Target, the S4 RNA-binding domain of tyrosine–tRNA ligase from Orientia tsutsugamushi: IPITELLVTIGLAKTKSEGKRLIQGNGIRINNIKVNNINLVVQLHDFIDQVITVSLGKKCHILVKI

Starting antibody Fv, numbered sequentially along each chain: VH: QVQLVQSGAEVKKPGSSVKVSCKASGGSIRNSQVSWVRQAPGQGLEWMGWILPIAGKTNYAQKFQGRVIITADESSNTAYMELNSLKSEDTAVYYCAKYPYYDDSSSSAVLYFYLDIWGQGTMVTVSS VL: DIVLTQTPLSLPVSLGDQASISCRSSQSLLLIFGIYYLHWYLQKPGQSPKLLIYKVSNRASGVPDRFSGSGSGTDFTLKISRVEAEDLGVYFCSQFREGPRYTFGAGTKLELK

In silico complex, binder last:
């Protein structure tokens, strides 16, 4: 799943364009690793025990469980 | 067990506003996505919007954009839905509903994309 | 916007019957890694909706195994192997494919003949 689509799906962005702006502003981390590429595709192997952690800033962490 | 308890029934006149409360117990509202869903008499379920308090984000269904305001007060563990410019077709039961709460220690929410916990509903009647 | 179409809208049954309810979406509900975020709720008369089945086929806590869900793509089915009186009410499918926007089917009323 593209990172911008994931951000919209989980509600951290209203649009894919907002998702891109959040990434460009260095506000997004996946499993505590900064996302630098707006075209990042989240893969199944990025999930640890069926969970991926998406972070917005220092205090907002969303656990996405499949 | 997490529970959502809503404010009581209201009767409103057209053109006025209503604000329904939804108090959570057994878990923090901060780490949840809280949705508001309404049901007109004899009709199906209609999603209105949600709030994600931990991210400070809201999302509203297109139909309600500009008329609905969803807020949360973490100190009282309560979400609110305010619907403005009421019309007779807004007569409905209004539910709050949320995802399960999984982790207090990380200030995180676990999103399963389903509504597990529902409030008891609040009847809002709009009549002259 | 994704539209969910439930059939039938009314399903008269006798107790002990098998029941089958269809939910068809206007678009594929495949979201992530072969996972479909299609859920089923039961609303009994005078009550709030209650989660019954999540992610197509997973029973929520306390839901008897006479309830089963299946499907993929755009076509999903809820089955009840032997209807009991406590199963009567309105069944809704819902989706969460298109961002944080929930959509519900119109409902299927399971009722006695």
């Amino acid at each position: 799943i593209p990172i911008t689509e994931l951000l919209v799906t989980i509600g951290l962005a209203k649009t894919k364009s907002e998702g891109k702006r959040l990434i460009q502003g260095n506000g997004i981390r996946i499993n505590n690793i900064k996302v630098n590429n707006i075209n990042l595709v989240v893969q199944l192997h990025d999930f640890i025990d069926q969970v991926i952690t998406v972070s917005l800033g220092k205090k907002c962490h969303i656990l996405v469980k499949i | 067990q997490v529970q959502l308890v809503q404010s009581g029934a209201e009767v409103k006149k057209p053109g006025s506003s209503v604000k329904v409360s939804c108090k959570a117990s057994g878990g923090s509202i901060r780490n949840s996505q809280v949705s508001w869903v309404r049901q007109a008499p004899g009709q199906g379920l209609e999603w209105m919007g949600w709030i994600l308090p931990i991210a400070g984000k809201t999302n509203y269904a297109q139909k309600f954009q500009g008329r609905v305001i969803i807020t949360a007060d973490e100190s009282s563990n309560t979400a609110y839905m305010e619907l403005n410019s009421l019309k007779s077709e807004d007569t409905a039961v209004y539910y709050c509903a949320k995802y399960p709460y999984y982790d207090d220690s990380s200030s995180s929410a676990v999103l399963y994309f389903y509504l597990d916990i529902w409030g008891q509903g609040t009847m809002v009647t709009v009549s002259s | 916007d994704i539209v969910l179409t439930q059939t039938p809208l009314s399903l008269p049954v006798s107790l002990g019957d098998q029941a089958s309810i269809s939910c068809r979406s206007s678009q594929s509900l495949l979201l992530i890694f072969g996972i479909y975020y299609l859920h089923w709720y039961l609303q009994k008369p005078g009550q709030s909706p209650k989660l019954l089945i999540y992610k197509v086929s997973n029973r929520a806590s306390g839901v008897p195994d006479r309830f089963s869900g299946s499907g993929s793509g755009t076509d999903f089915t809820l089955k009840i192997s032997r209807v009991e009186a406590e199963d009567l009410g309105v069944y809704f499918c819902s989706q969460f494919r298109e961002g944080p926007r929930y959509t519900f089917g119109a409902g299927t009323k399971l009722e006695l003949k």

The site combined a helix carrying target V8–I10, a strand spanning C60–K65, and a hydrophobic patch of I1, L44 and F47. CDR-H3 paired with the strand through backbone hydrogen bonds, CDR-L3 lay against the helix, and CDR-L1 covered the patch. All structures and effects came from computational prediction, with nothing measured in the laboratory. Each variant was compared with the reference, the best design up to that point.

The first variant combined light-chain R97T and E98S in CDR-L3. R97 had formed a salt bridge with target E5, while E98 had no stable contact. The predicted change in binding was an increase, and both edits were kept. T97 made no lasting contact, but S98 packed against target T9 and hydrogen-bonded to its side chain and backbone. A small hydroxyl residue may have fitted the helix well enough to offset the lost salt bridge, although neither edit was tested alone.

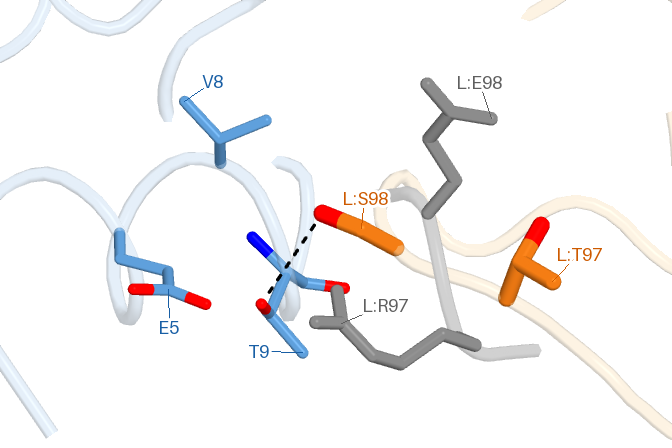
Light-chain R97T and E98S near target E5, V8 and T9, with old side chains gray, new ones orange and target residues blue. In every panel, a dashed line is a polar contact in that particular model; the discussion ignores those that don't recur across predictions.

Heavy-chain I54L and Y112G came next. I54, in CDR-H2, had rested on target C60, and Y112, in CDR-H3, had no consistent contact in this reference. The variant ranked far lower for predicted binding. It could not be placed reliably on the target, so contacts offered no explanation, though glycine may have loosened CDR-H3.

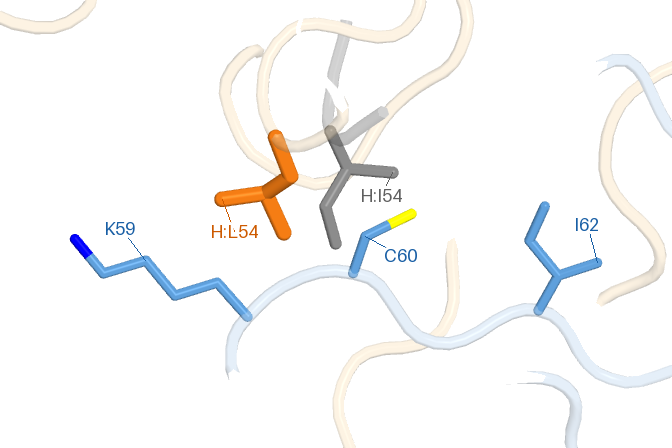
Heavy-chain I54L with target K59, C60 and I62.

Heavy-chain S107N altered a CDR-H3 residue whose backbone was hydrogen-bonded to that of target H61. The edit strengthened modelled binding and was carried forward. N107 preserved the bond and also packed against target K59, suggesting that the longer side chain added contact without disturbing strand pairing.

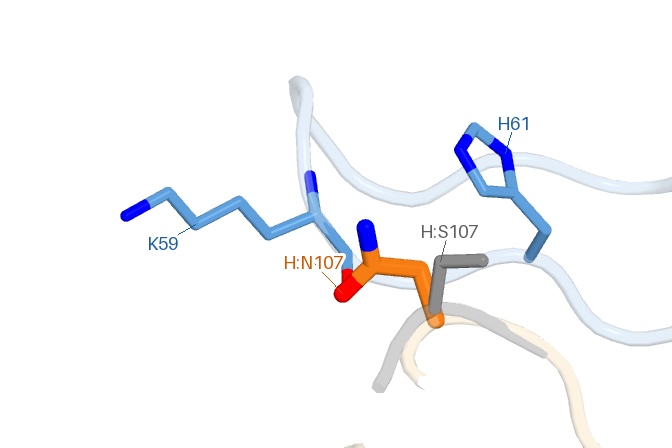
Heavy-chain S107N with target K59 and H61.

Heavy-chain I54W was paired with light-chain K55L. I54 had touched target C60, and K55, in CDR-L2, had donated a hydrogen bond to the backbone of target I66. The expected strength of binding shrank sharply, and no dependable complex emerged. Tryptophan may have been too bulky, and leucine's side chain cannot donate that bond, but the effects were not separated.

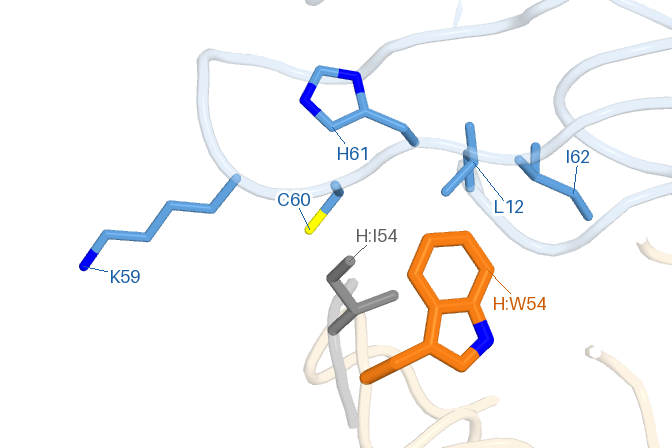
Heavy-chain I54W with target L12 and K59–I62.

Light-chain S98P replaced the serine bonded to the backbone of target T9. The computed effect on binding was a decrease. P98 only grazed target E5 and T9. Proline has neither a hydroxyl nor a backbone NH, so the lost hydrogen bond was a likely cause.

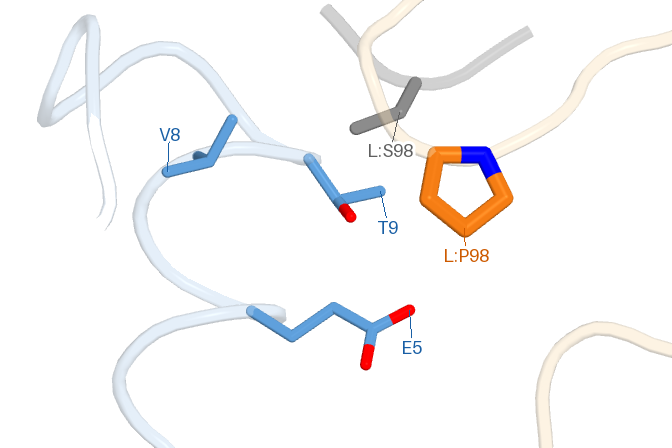
Light-chain S98P with target E5, V8 and T9.

Another variant combined heavy-chain N107S and Y112G with light-chain S98E. N107 had engaged target K59 and H61, Y112 had lain against K65, and S98 had bonded to T9. Against the reference, it ranked far lower for predicted binding. Its placement was uncertain, but undoing two retained edits and introducing a flexible glycine could each have contributed.

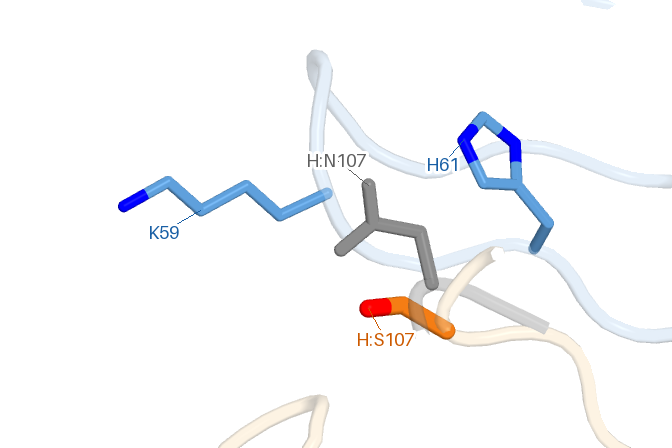
Heavy-chain N107S with target K59 and H61.

Heavy-chain Y112A was tried with light-chain F96Y. Y112 had packed against target K65, while F96, in CDR-L3, had no stable contact. The pair strengthened modelled binding and entered the reference. Y96 packed on target T9 and hydrogen-bonded to its backbone, plausibly through the added hydroxyl. A112 scarcely reached target K65, which gained a hydrogen bond from heavy-chain Y99. The ring at heavy-chain 112 thus appeared dispensable here, though either edit could have driven the gain.

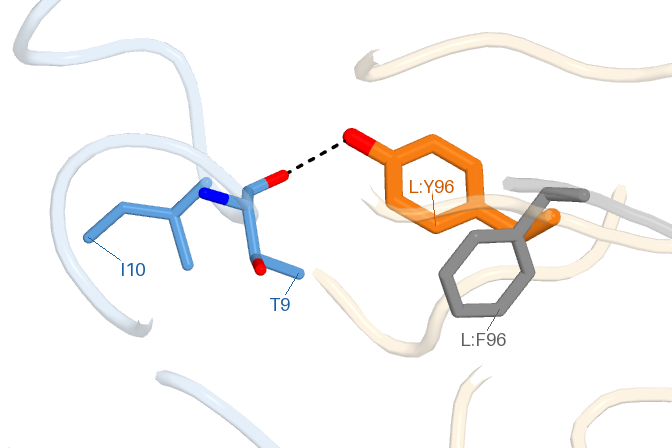
Light-chain F96Y with target T9 and I10.

Heavy-chain Y101F and N107S were then combined with light-chain S98E. Y101, in CDR-H3, had no persistent contact, N107 had engaged target K59 and H61, and S98 had only brushed V8 and T9. Expected binding strength fell steeply, with no reliable binding geometry. Both variants reverting these two positions had now fared badly, which implicated the reversions without clearing Y101F.

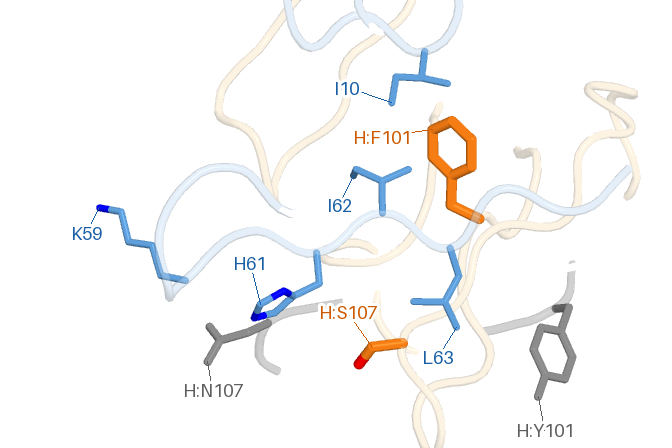
Heavy-chain N107S and Y101F, laid onto the reference pose, with target I10, K59 and H61–L63.

Heavy-chain V110T changed a CDR-H3 valine that packed against target L63. The predicted change in binding was a large decrease. T110 made only glancing contact with target K65, and the hydrogen bonds from heavy-chain N107 to target H61 and heavy-chain Y99 to target K65 disappeared. Threonine matches valine in shape, so its polar hydroxyl probably suited the leucine poorly.

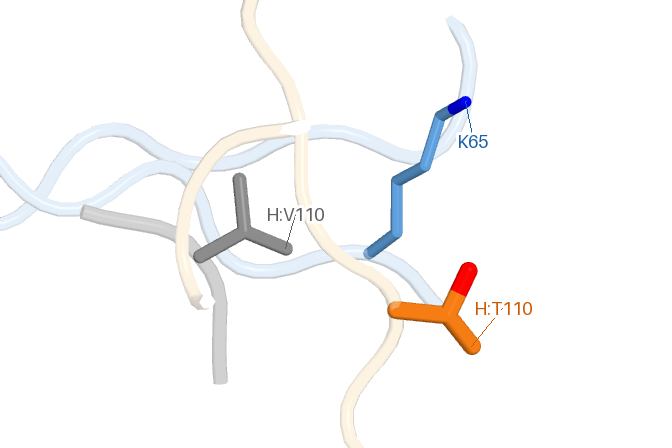
Heavy-chain V110T with target K65, the old binder laid onto the new pose.

Heavy-chain D103Y accompanied light-chain F33Y and P100A. D103, in CDR-H3, had just reached target L63. F33, in CDR-L1, had covered target I1, V42, Q43, L44 and F47, and P100, in CDR-L3, had touched T9. The variant ranked higher for predicted binding, and all three edits were retained. Y103 packed against target L63, and A100 stayed on T9. Y33 still covered target Q43, L44 and F47 while hydrogen-bonding to the backbones of I1 and V42. Both tyrosines offered plausible gains, one replacing a charge beside a leucine and the other anchoring a ring, but neither was isolated.

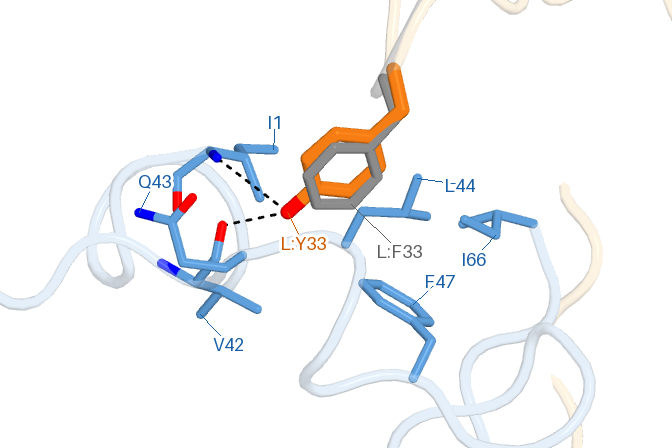
Light-chain F33Y with target I1, V42–L44, F47 and I66.

Light-chain A60F enlarged a CDR-L2 residue with no stable target contact. It greatly weakened modelled binding and left the arrangement of the complex uncertain. Contacts did not explain this, though the ring may have disturbed the antibody's own packing.

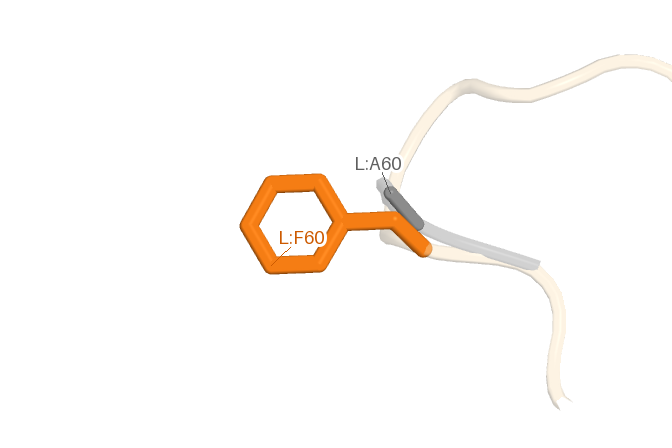
Light-chain A60F laid onto the reference pose, with no target residue close enough to draw.

Heavy-chain S105D placed a charge at a CDR-H3 position that likewise lacked a stable contact. The expected strength of binding stayed about the same, and the reference was unchanged. D105 also made no lasting contact, consistent with a position facing solvent.

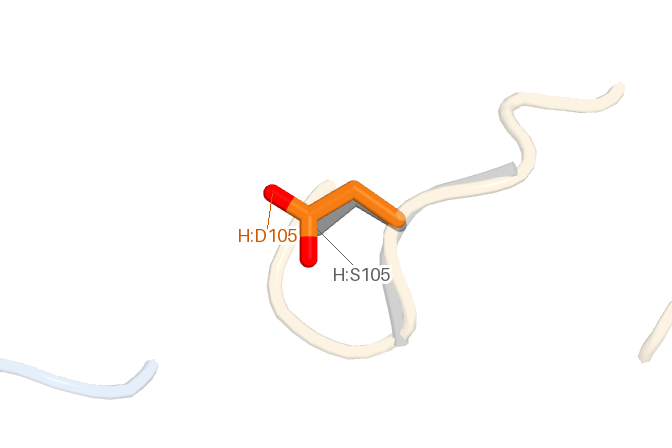
Heavy-chain S105D, with no target residue close enough to draw.

Heavy-chain K57R and T58I both lay in CDR-H2. K57 had packed on target L12 and formed a salt bridge with E18, while the T58 backbone had bonded to target K14. The computed effect on binding was a large decrease. R57 kept the salt bridge and reached target G11, A13 and K14, but I58 made no steady contact, and light-chain Y33 lost its bond to target I1. The larger residues may have shifted the loop and, with it, the wider interface.

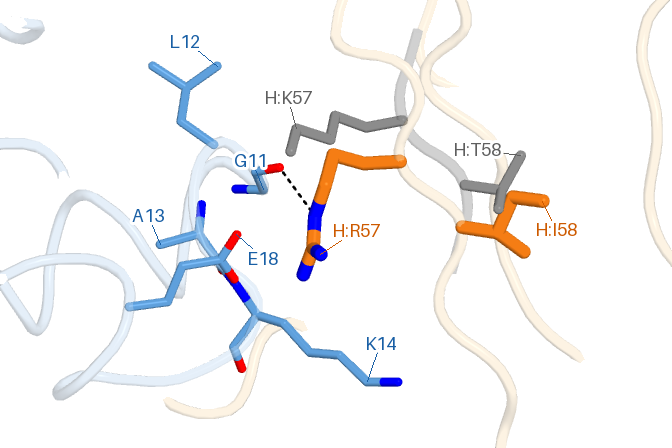
Heavy-chain K57R and T58I with target G11–K14 and E18.

Heavy-chain V110T was next combined with light-chain Y33F and Y102E. V110 had packed on target L63, Y33 had bonded to I1 and V42, and Y102, in CDR-L3, had no stable contact. The variant ranked far below the reference for predicted binding. T110 only skimmed target L63, F33 packed on I1, F47 and I66 without hydrogen bonds, and E102 made no lasting contact. V110T, already costly alone, may have accounted for much of the loss.

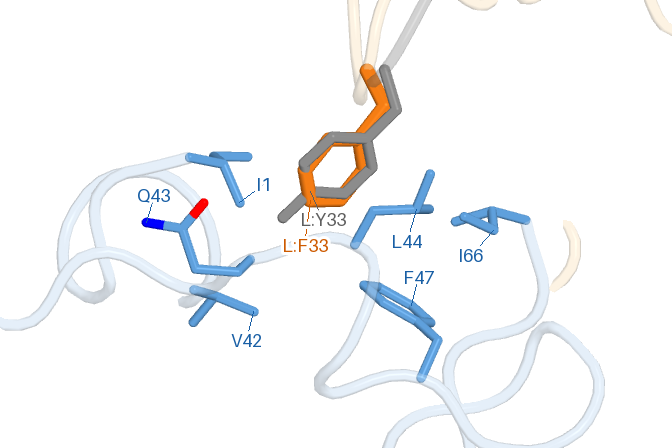
Light-chain Y33F with target I1, V42–L44, F47 and I66.

Heavy-chain V110T and light-chain Y33F were also tested as a pair, altering the same contacts with target L63, I1 and V42. They markedly weakened modelled binding. The antibody shifted, placing T110 against target I66 and F33 against I1, F47, V64 and I66. Heavy-chain N107 and A109 lost their backbone bonds to target H61, suggesting that strand pairing had slipped. Light-chain Y102E was therefore not needed for a large loss, while the cost of Y33F alone remained unknown.

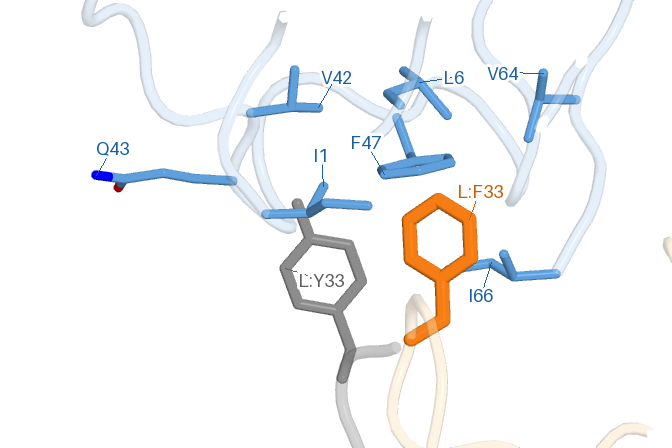
Light-chain Y33F with target I1, L6, V42, Q43, F47, V64 and I66.

Heavy-chain K57R was paired with light-chain Y37F. K57 had contacted target L12 and E18, and Y37, in CDR-L1, had lightly touched target I66. Expected binding strength declined. R57 kept both contacts and F37 packed on target I66, but light-chain Y33 lost both backbone bonds. That loss may have mattered, although its source was unclear.

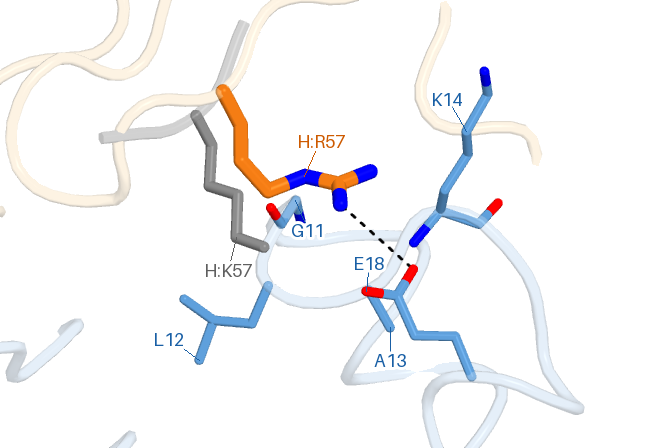
Heavy-chain K57R with target G11–K14 and E18.

The best design carried heavy-chain D103Y, S107N and Y112A with light-chain F33Y, F96Y, R97T, E98S and P100A. It had a confidently modelled interface and ranked far above the start for predicted binding.

Its sequence was: VH: QVQLVQSGAEVKKPGSSVKVSCKASGGSIRNSQVSWVRQAPGQGLEWMGWILPIAGKTNYAQKFQGRVIITADESSNTAYMELNSLKSEDTAVYYCAKYPYYYDSSNSAVLAFYLDIWGQGTMVTVSS VL: DIVLTQTPLSLPVSLGDQASISCRSSQSLLLIYGIYYLHWYLQKPGQSPKLLIYKVSNRASGVPDRFSGSGSGTDFTLKISRVEAEDLGVYFCSQYTSGARYTFGAGTKLELK

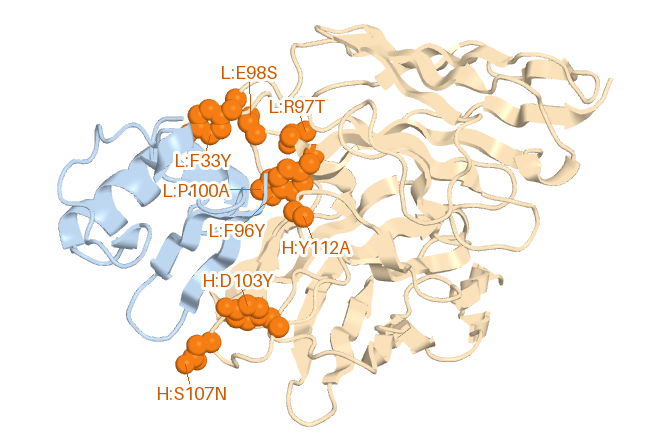
The whole final complex, with the target pale blue, the binder pale orange and side chains that differ from the start as orange spheres.

Overall, the predictions favored a CDR-H3 paired with the target H61–K65 backbone through heavy-chain N107, A109 and L111, with heavy-chain L111 and F113 covering target I10, I62 and V64. Single edits supported asparagine at heavy-chain 107 beside target K59, nonpolar valine at heavy-chain 110 against target L63, and a small hydrogen-bonding residue at light-chain 98 beside target T9. Combined edits pointed, less certainly, to tyrosines at light-chain 33 and 96, which both packed and bonded to target backbone, and at heavy-chain 103 over target L63.

The predictions disfavored threonine at heavy-chain 110, proline at light-chain 98 and phenylalanine at light-chain 60. Glycine at heavy-chain 112 and replacements of heavy-chain I54 (on target C60), heavy-chain K57 (paired with target E18) or light-chain K55 (bonded to target I66) appeared only in lower-ranked combinations, so the predictions more tentatively favored avoiding them too.